# Antibody Fv variants against a Streptomyces anti-sigma factor antagonist

Target, an anti-sigma factor antagonist from Streptomyces: MVMSDEWRNRPRTRVVGRTVVVELHGEIDMLTAPGISDHLDSLTTAPETDMVIDLQHVEFIDCSGLSVLCRTRRRIQERDGRLTLVVTNPYIIRTLRFAGLMGAFDVVDSDPTTPT

Starting Fv, with heavy and light chains each numbered sequentially: VH: EVQLLESGGGLVQPGGSLRLSCAASGFTFSDYQMSWVRQAPGKGLEWVSSIDPNGDRTYYADSVKGRFTISRDNSKNTLYLQMNSLRAEDTAVYYCARETPYDKGYAGAFDVWGQGTTVTVSS VL: QAVLTQPASLSASPGASASLTCTLRSGYNVDDYTIYWYQQKPGSPPQYLLRYYSDSNKQQGSGVPSRFSGSKDASANAGILLISGLQSEDEADYYCMIFLFILIVFGGGTKLTVL

All structures and binding outcomes described here were computed by a model, and none was measured.

## 1. Heavy Y102->D / light F99->L

The predicted effect of heavy Y102->D / light F99->L on binding was negative. In the starting design, heavy Y102 lay against target T19, P112 and T113, and light F99 against target G17 and R18. The variant could not be placed reliably. Lost aromatic packing was a plausible cause, but neither mutation was tested alone.

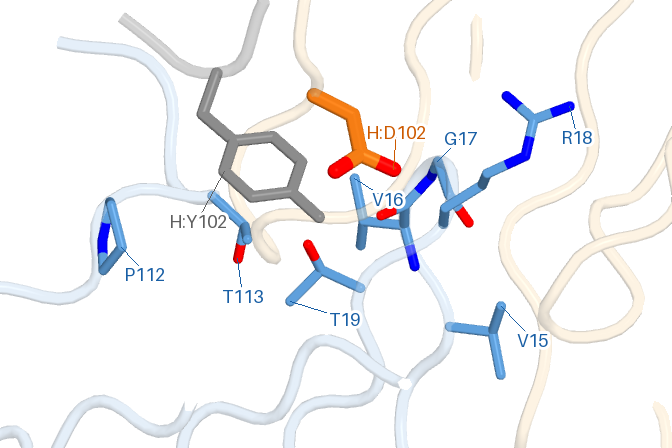
Heavy Y102->D laid onto the parent's pose near target T19, P112 and T113, with the old side chain gray, the new one orange and target residues blue. Each close-up shows one of several predicted models, with close polar atoms joined by dashes; only those that persist from model to model count as bonds in the text.

## 2. Light I102->W

As a variant of the parent, still the starting design, light I102->W was a weaker predicted binder. The isoleucine, in CDR-L3, had hydrogen-bonded to target R18 through its backbone. No dependable pose emerged with tryptophan, whose bulk may have been hard to accommodate.

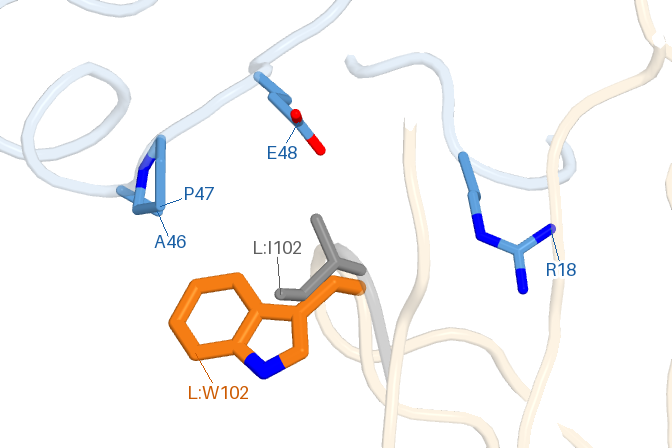
Light I102->W with target R18, A46, P47 and E48.

## 3. Light F101->G

This step tested light F101->G, which greatly helped predicted binding and became the parent. The CDR-L3 phenylalanine had rested on target V20 and L43, whereas glycine only grazed target R18. Removing the ring, or freeing the backbone, may have let the loop settle better, outweighing the lost hydrophobic contacts.

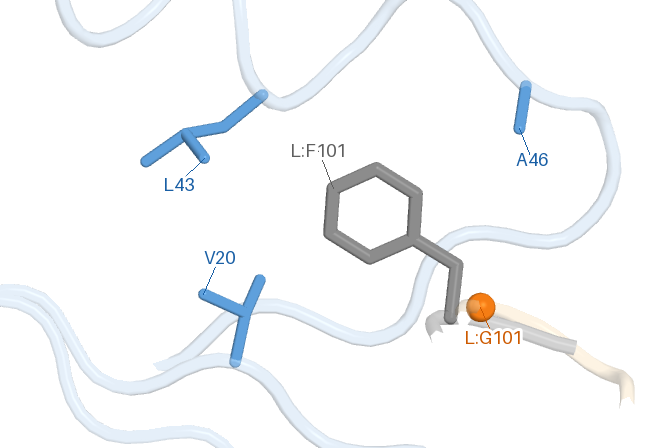
Light F101->G with target V20, L43 and A46.

## 4. Light I102->E

The modelled complex with the light I102->E variant was far less tight than the parent's. Isoleucine had supplied a backbone hydrogen bond to target R18, and the variant's pose was too uncertain to compare. Repulsion between the new carboxylate and nearby target E48 was one possible explanation.

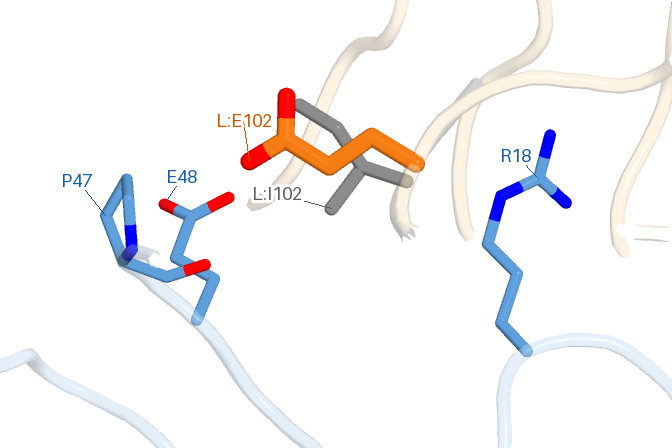
Light I102->E with target R18, P47 and E48.

## 5. Light D31->N

Under light D31->N, predicted affinity hardly moved, and the parent was kept. Both residues made only glancing contact with target T13, suggesting that the charge at this CDR-L1 position mattered little.

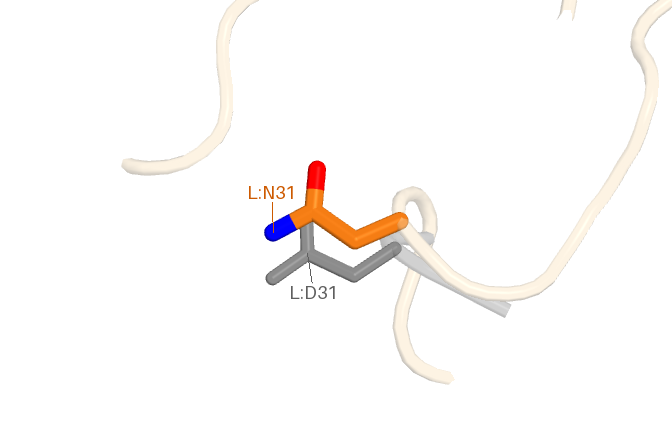
Light D31->N, with no target residue close enough to be drawn.

## 6. Light I102->Y

Light I102->Y had a negative effect on computed binding. Tyrosine kept the backbone hydrogen bond to target R18 and added packing against target P47, so the contacts did not explain the decline. Together with tryptophan, it suggested that large aromatics suited this position poorly.

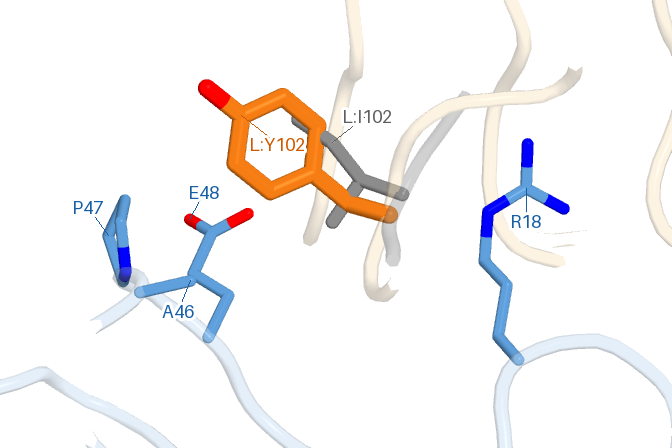
Light I102->Y with target R18, A46, P47 and E48.

## 7. Heavy A107->D

Relative to the parent, heavy A107->D was predicted to be a much weaker binder. The CDR-H3 alanine had sat against target V16, and the variant had no trustworthy pose. Burying a charge beside that valine would probably have cost hydration without supplying a partner.

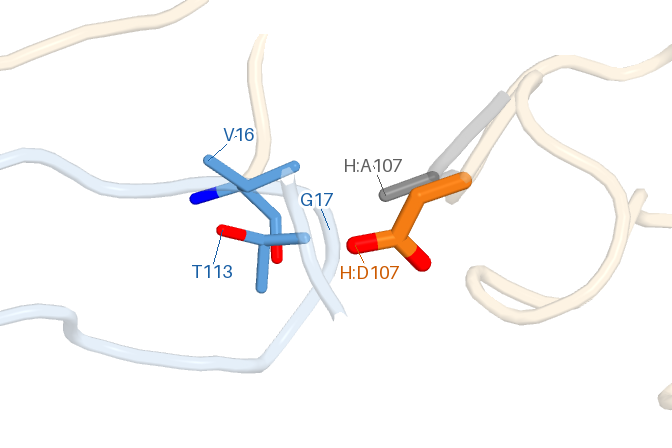
Heavy A107->D with target V16, G17 and T113.

## 8. Light Y28->I / I104->V

This step paired two mutations, light Y28->I / I104->V. They helped predicted binding, and both were carried forward. Light position 28, in CDR-L1, had no persistent target contact before or after. In CDR-L3, light I104 had packed against target R18, which the shorter valine scarcely reached. The contacts offered no clear reason for the gain, and neither mutation could be credited alone.

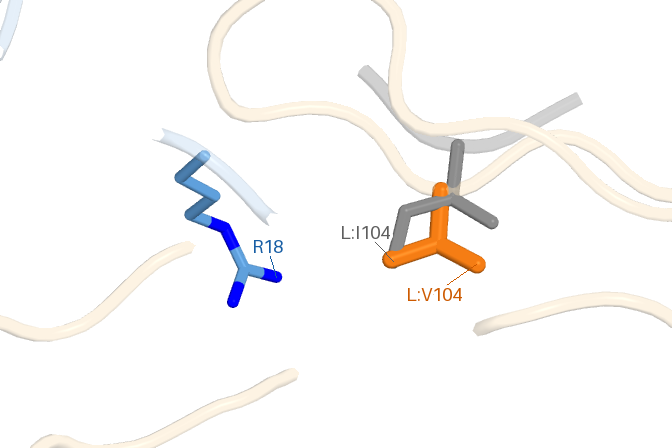
Light I104->V with target R18.

## 9. Heavy A107->P

The heavy A107->P variant formed a looser predicted complex than the parent. Proline preserved alanine's contact with target V16 and also reached target T113. Its ring restricts the backbone and removes an amide hydrogen, which may have cost CDR-H3 more than the extra packing returned.

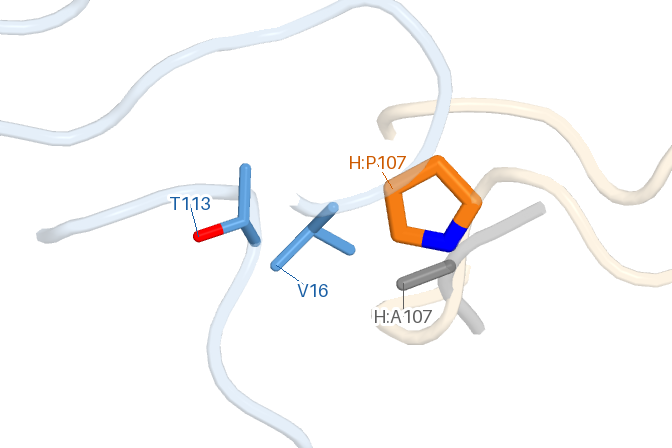
Heavy A107->P with target V16 and T113.

## 10. Heavy R57->V / Y102->L

Under heavy R57->V / Y102->L, computed affinity fell sharply. Heavy R57, in CDR-H2, had formed a salt bridge with target D50 and a hydrogen bond to the target D80 backbone, despite the nearby positive charge of target R82. Valine made no lasting contact. Heavy Y102 had touched target P112 and T113, while leucine touched target V16, T19 and T113. The lost polar bonds were a plausible cause, although this step did not separate the mutations.

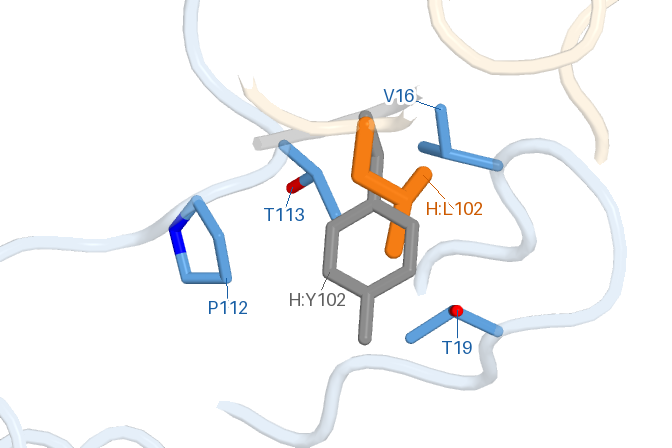
Heavy Y102->L with target V16, T19, P112 and T113.

## 11. Light D32->L

As a variant of the parent, light D32->L was a far weaker binder in the model. This CDR-L1 position kept its backbone pairing with target V15 but stopped packing against target T13. Light Y53 also lost its hydrogen bond to the target T13 backbone, while heavy Y102 gained one to the target R18 backbone. Replacing a small charged residue with a larger nonpolar one may have disturbed the fit along the target strand.

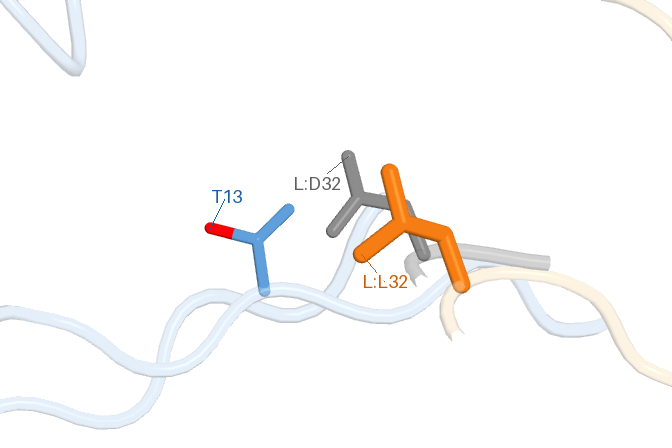
Light D32->L with target T13.

## 12. Heavy R57->P

This step examined heavy R57->P, which severely hurt predicted binding. Proline merely brushed target E48, giving up the salt bridge to target D50 and the hydrogen bond to the target D80 backbone. A new hydrogen bond from heavy Q33 to target R18 apparently did not compensate. As in step 10, the result pointed to a need for arginine's reach and charge, though proline may also have strained the loop.

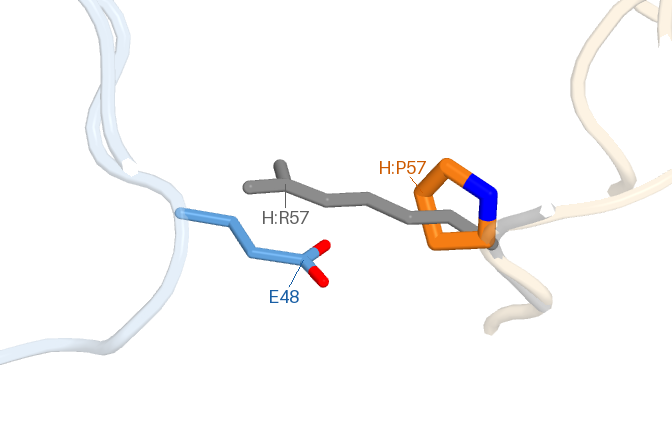
Heavy R57->P with target E48, the old binder laid onto the new pose.

## 13. Light N57->F

The complex with the light N57->F variant was predicted to be tighter, and this variant became the parent. The CDR-L2 asparagine had hardly reached target R14, whereas phenylalanine packed against target R14 and T114. The broad ring probably covered nonpolar parts of these residues that a short amide had left exposed.

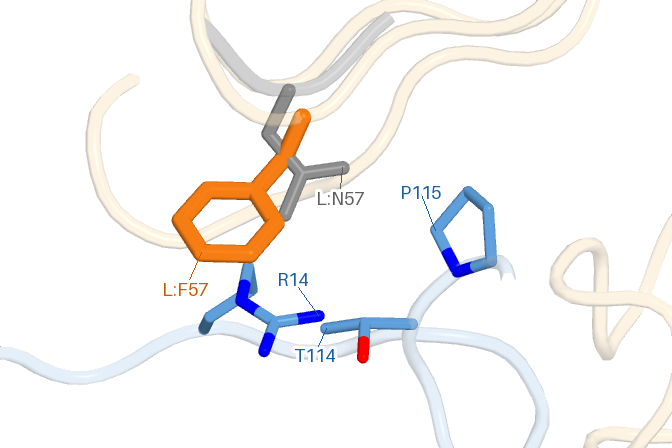
Light N57->F with target R14, T114 and P115.

## 14. Light T34->V

Under light T34->V, expected affinity moved downward. The CDR-L1 threonine had bonded to the target V15 backbone through both its own backbone and its hydroxyl. Valine, similar in shape, retained only the backbone bond. It and light F57 gained packing against target V16, but this seemingly did not repay the loss of the hydroxyl.

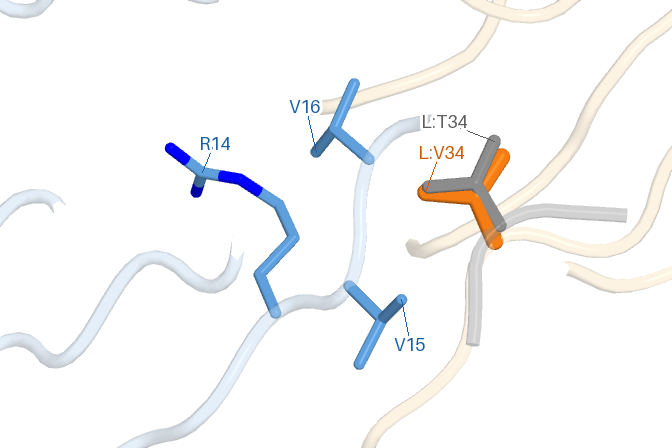
Light T34->V with target R14, V15 and V16.

## 15. Heavy Y59->N / Y102->M

The effect of heavy Y59->N / Y102->M on predicted binding was about neutral, and neither mutation was kept. Heavy Y59 had lain against target R18, which asparagine only skimmed, though heavy Q33 gained packing there. Methionine preserved heavy Y102's contacts with target P112 and T113 and added target T19. The mutations may each have been mild, or may have offset one another.

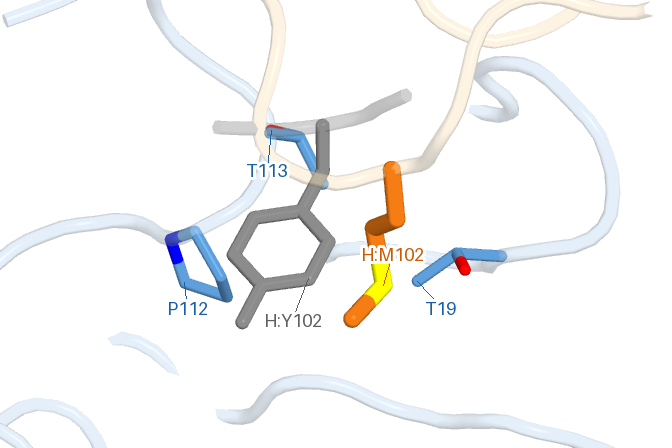
Heavy Y102->M with target T19, P112 and T113.

## 16. Heavy Y102->N

Heavy Y102->N was modelled as about as effective a binder as the parent, which was retained. Asparagine lost tyrosine's packing against target P112, kept contact with target T113 and hydrogen-bonded to target T19. The polar bond may have balanced the loss of the ring.

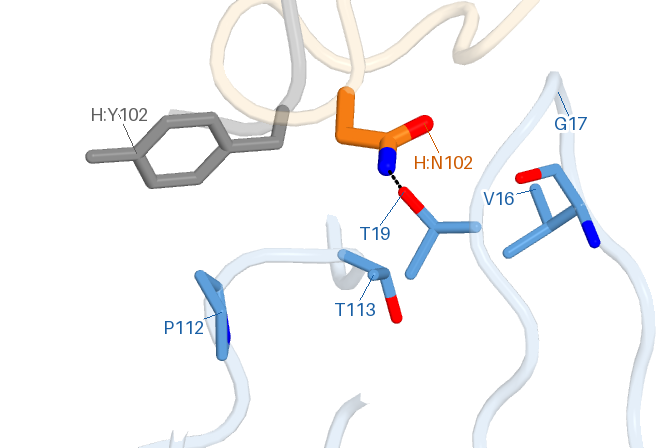
Heavy Y102->N with target V16, G17, T19, P112 and T113.

## 17. Light Y36->E

This step tested light Y36->E, which hurt predicted binding. The CDR-L1 tyrosine had hydrogen-bonded to the target G17 backbone, while glutamate held no stable target contact. Shorter, and unable to donate a hydrogen bond when charged, it probably could not replace the phenol.

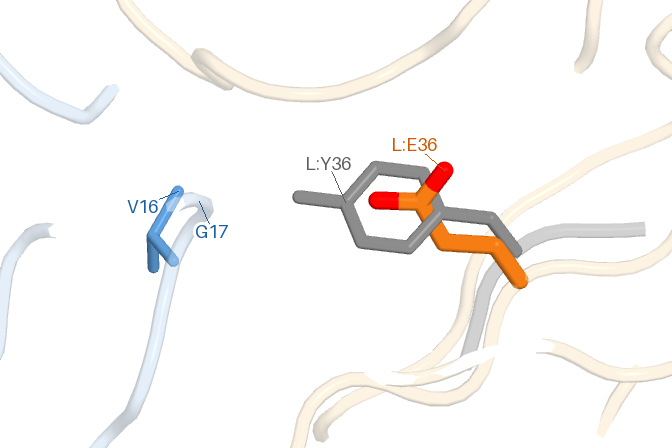
Light Y36->E with target V16 and G17.

## The resulting design and what the target favored

The best design came from step 13 and carried light Y28->I / N57->F / F101->G / I104->V, with the heavy chain unchanged. It was predicted to bind far better than the start, and its interface was modelled with confidence.

Final sequence: VH: EVQLLESGGGLVQPGGSLRLSCAASGFTFSDYQMSWVRQAPGKGLEWVSSIDPNGDRTYYADSVKGRFTISRDNSKNTLYLQMNSLRAEDTAVYYCARETPYDKGYAGAFDVWGQGTTVTVSS VL: QAVLTQPASLSASPGASASLTCTLRSGINVDDYTIYWYQQKPGSPPQYLLRYYSDSFKQQGSGVPSRFSGSKDASANAGILLISGLQSEDEADYYCMIFLGILVVFGGGTKLTVL

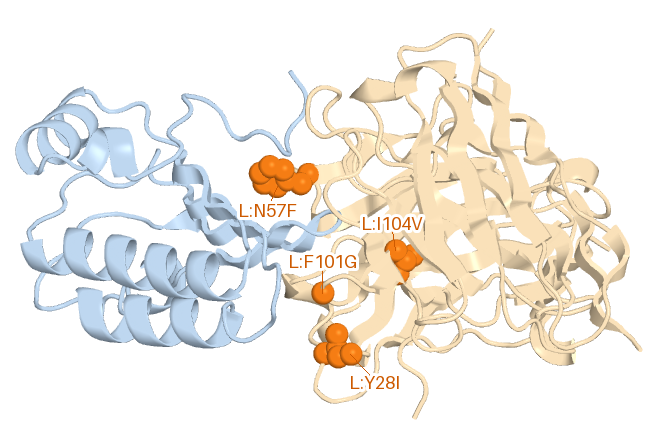
The whole final complex, with the target pale blue, the binder pale orange and side chains that differ from the start as orange spheres.

The predictions favored a binder that hydrogen-bonded along the target backbone from T13 to G17. Light D32 and T34 paired with target V15, flanked by the hydroxyls of light Y53 and Y36. Aspartate was preferred at light 32, threonine at light 34 and tyrosine at light 36, along with an aromatic ring at light 57 against target R14 and T114.

Target R18 was held by a salt bridge from heavy E99, hydrogen bonds from heavy Q33, heavy S50 and the light I102 backbone, and the rings of heavy Y59 and light F99, although most of these were not tested individually. Nearby, the predictions favored arginine at heavy 57 facing target D50, glycine at light 101 and isoleucine at light 102. Light I28 and V104 were favored as a pair. Small, nonpolar alanine suited heavy 107 against target V16, while light 31 and heavy 102 tolerated asparagine.

The predictions disfavored large aromatics at light 101 and 102, acidic residues at light 36, light 102 and heavy 107, proline at heavy 57 and 107, and nonpolar replacements at light 32 and 34.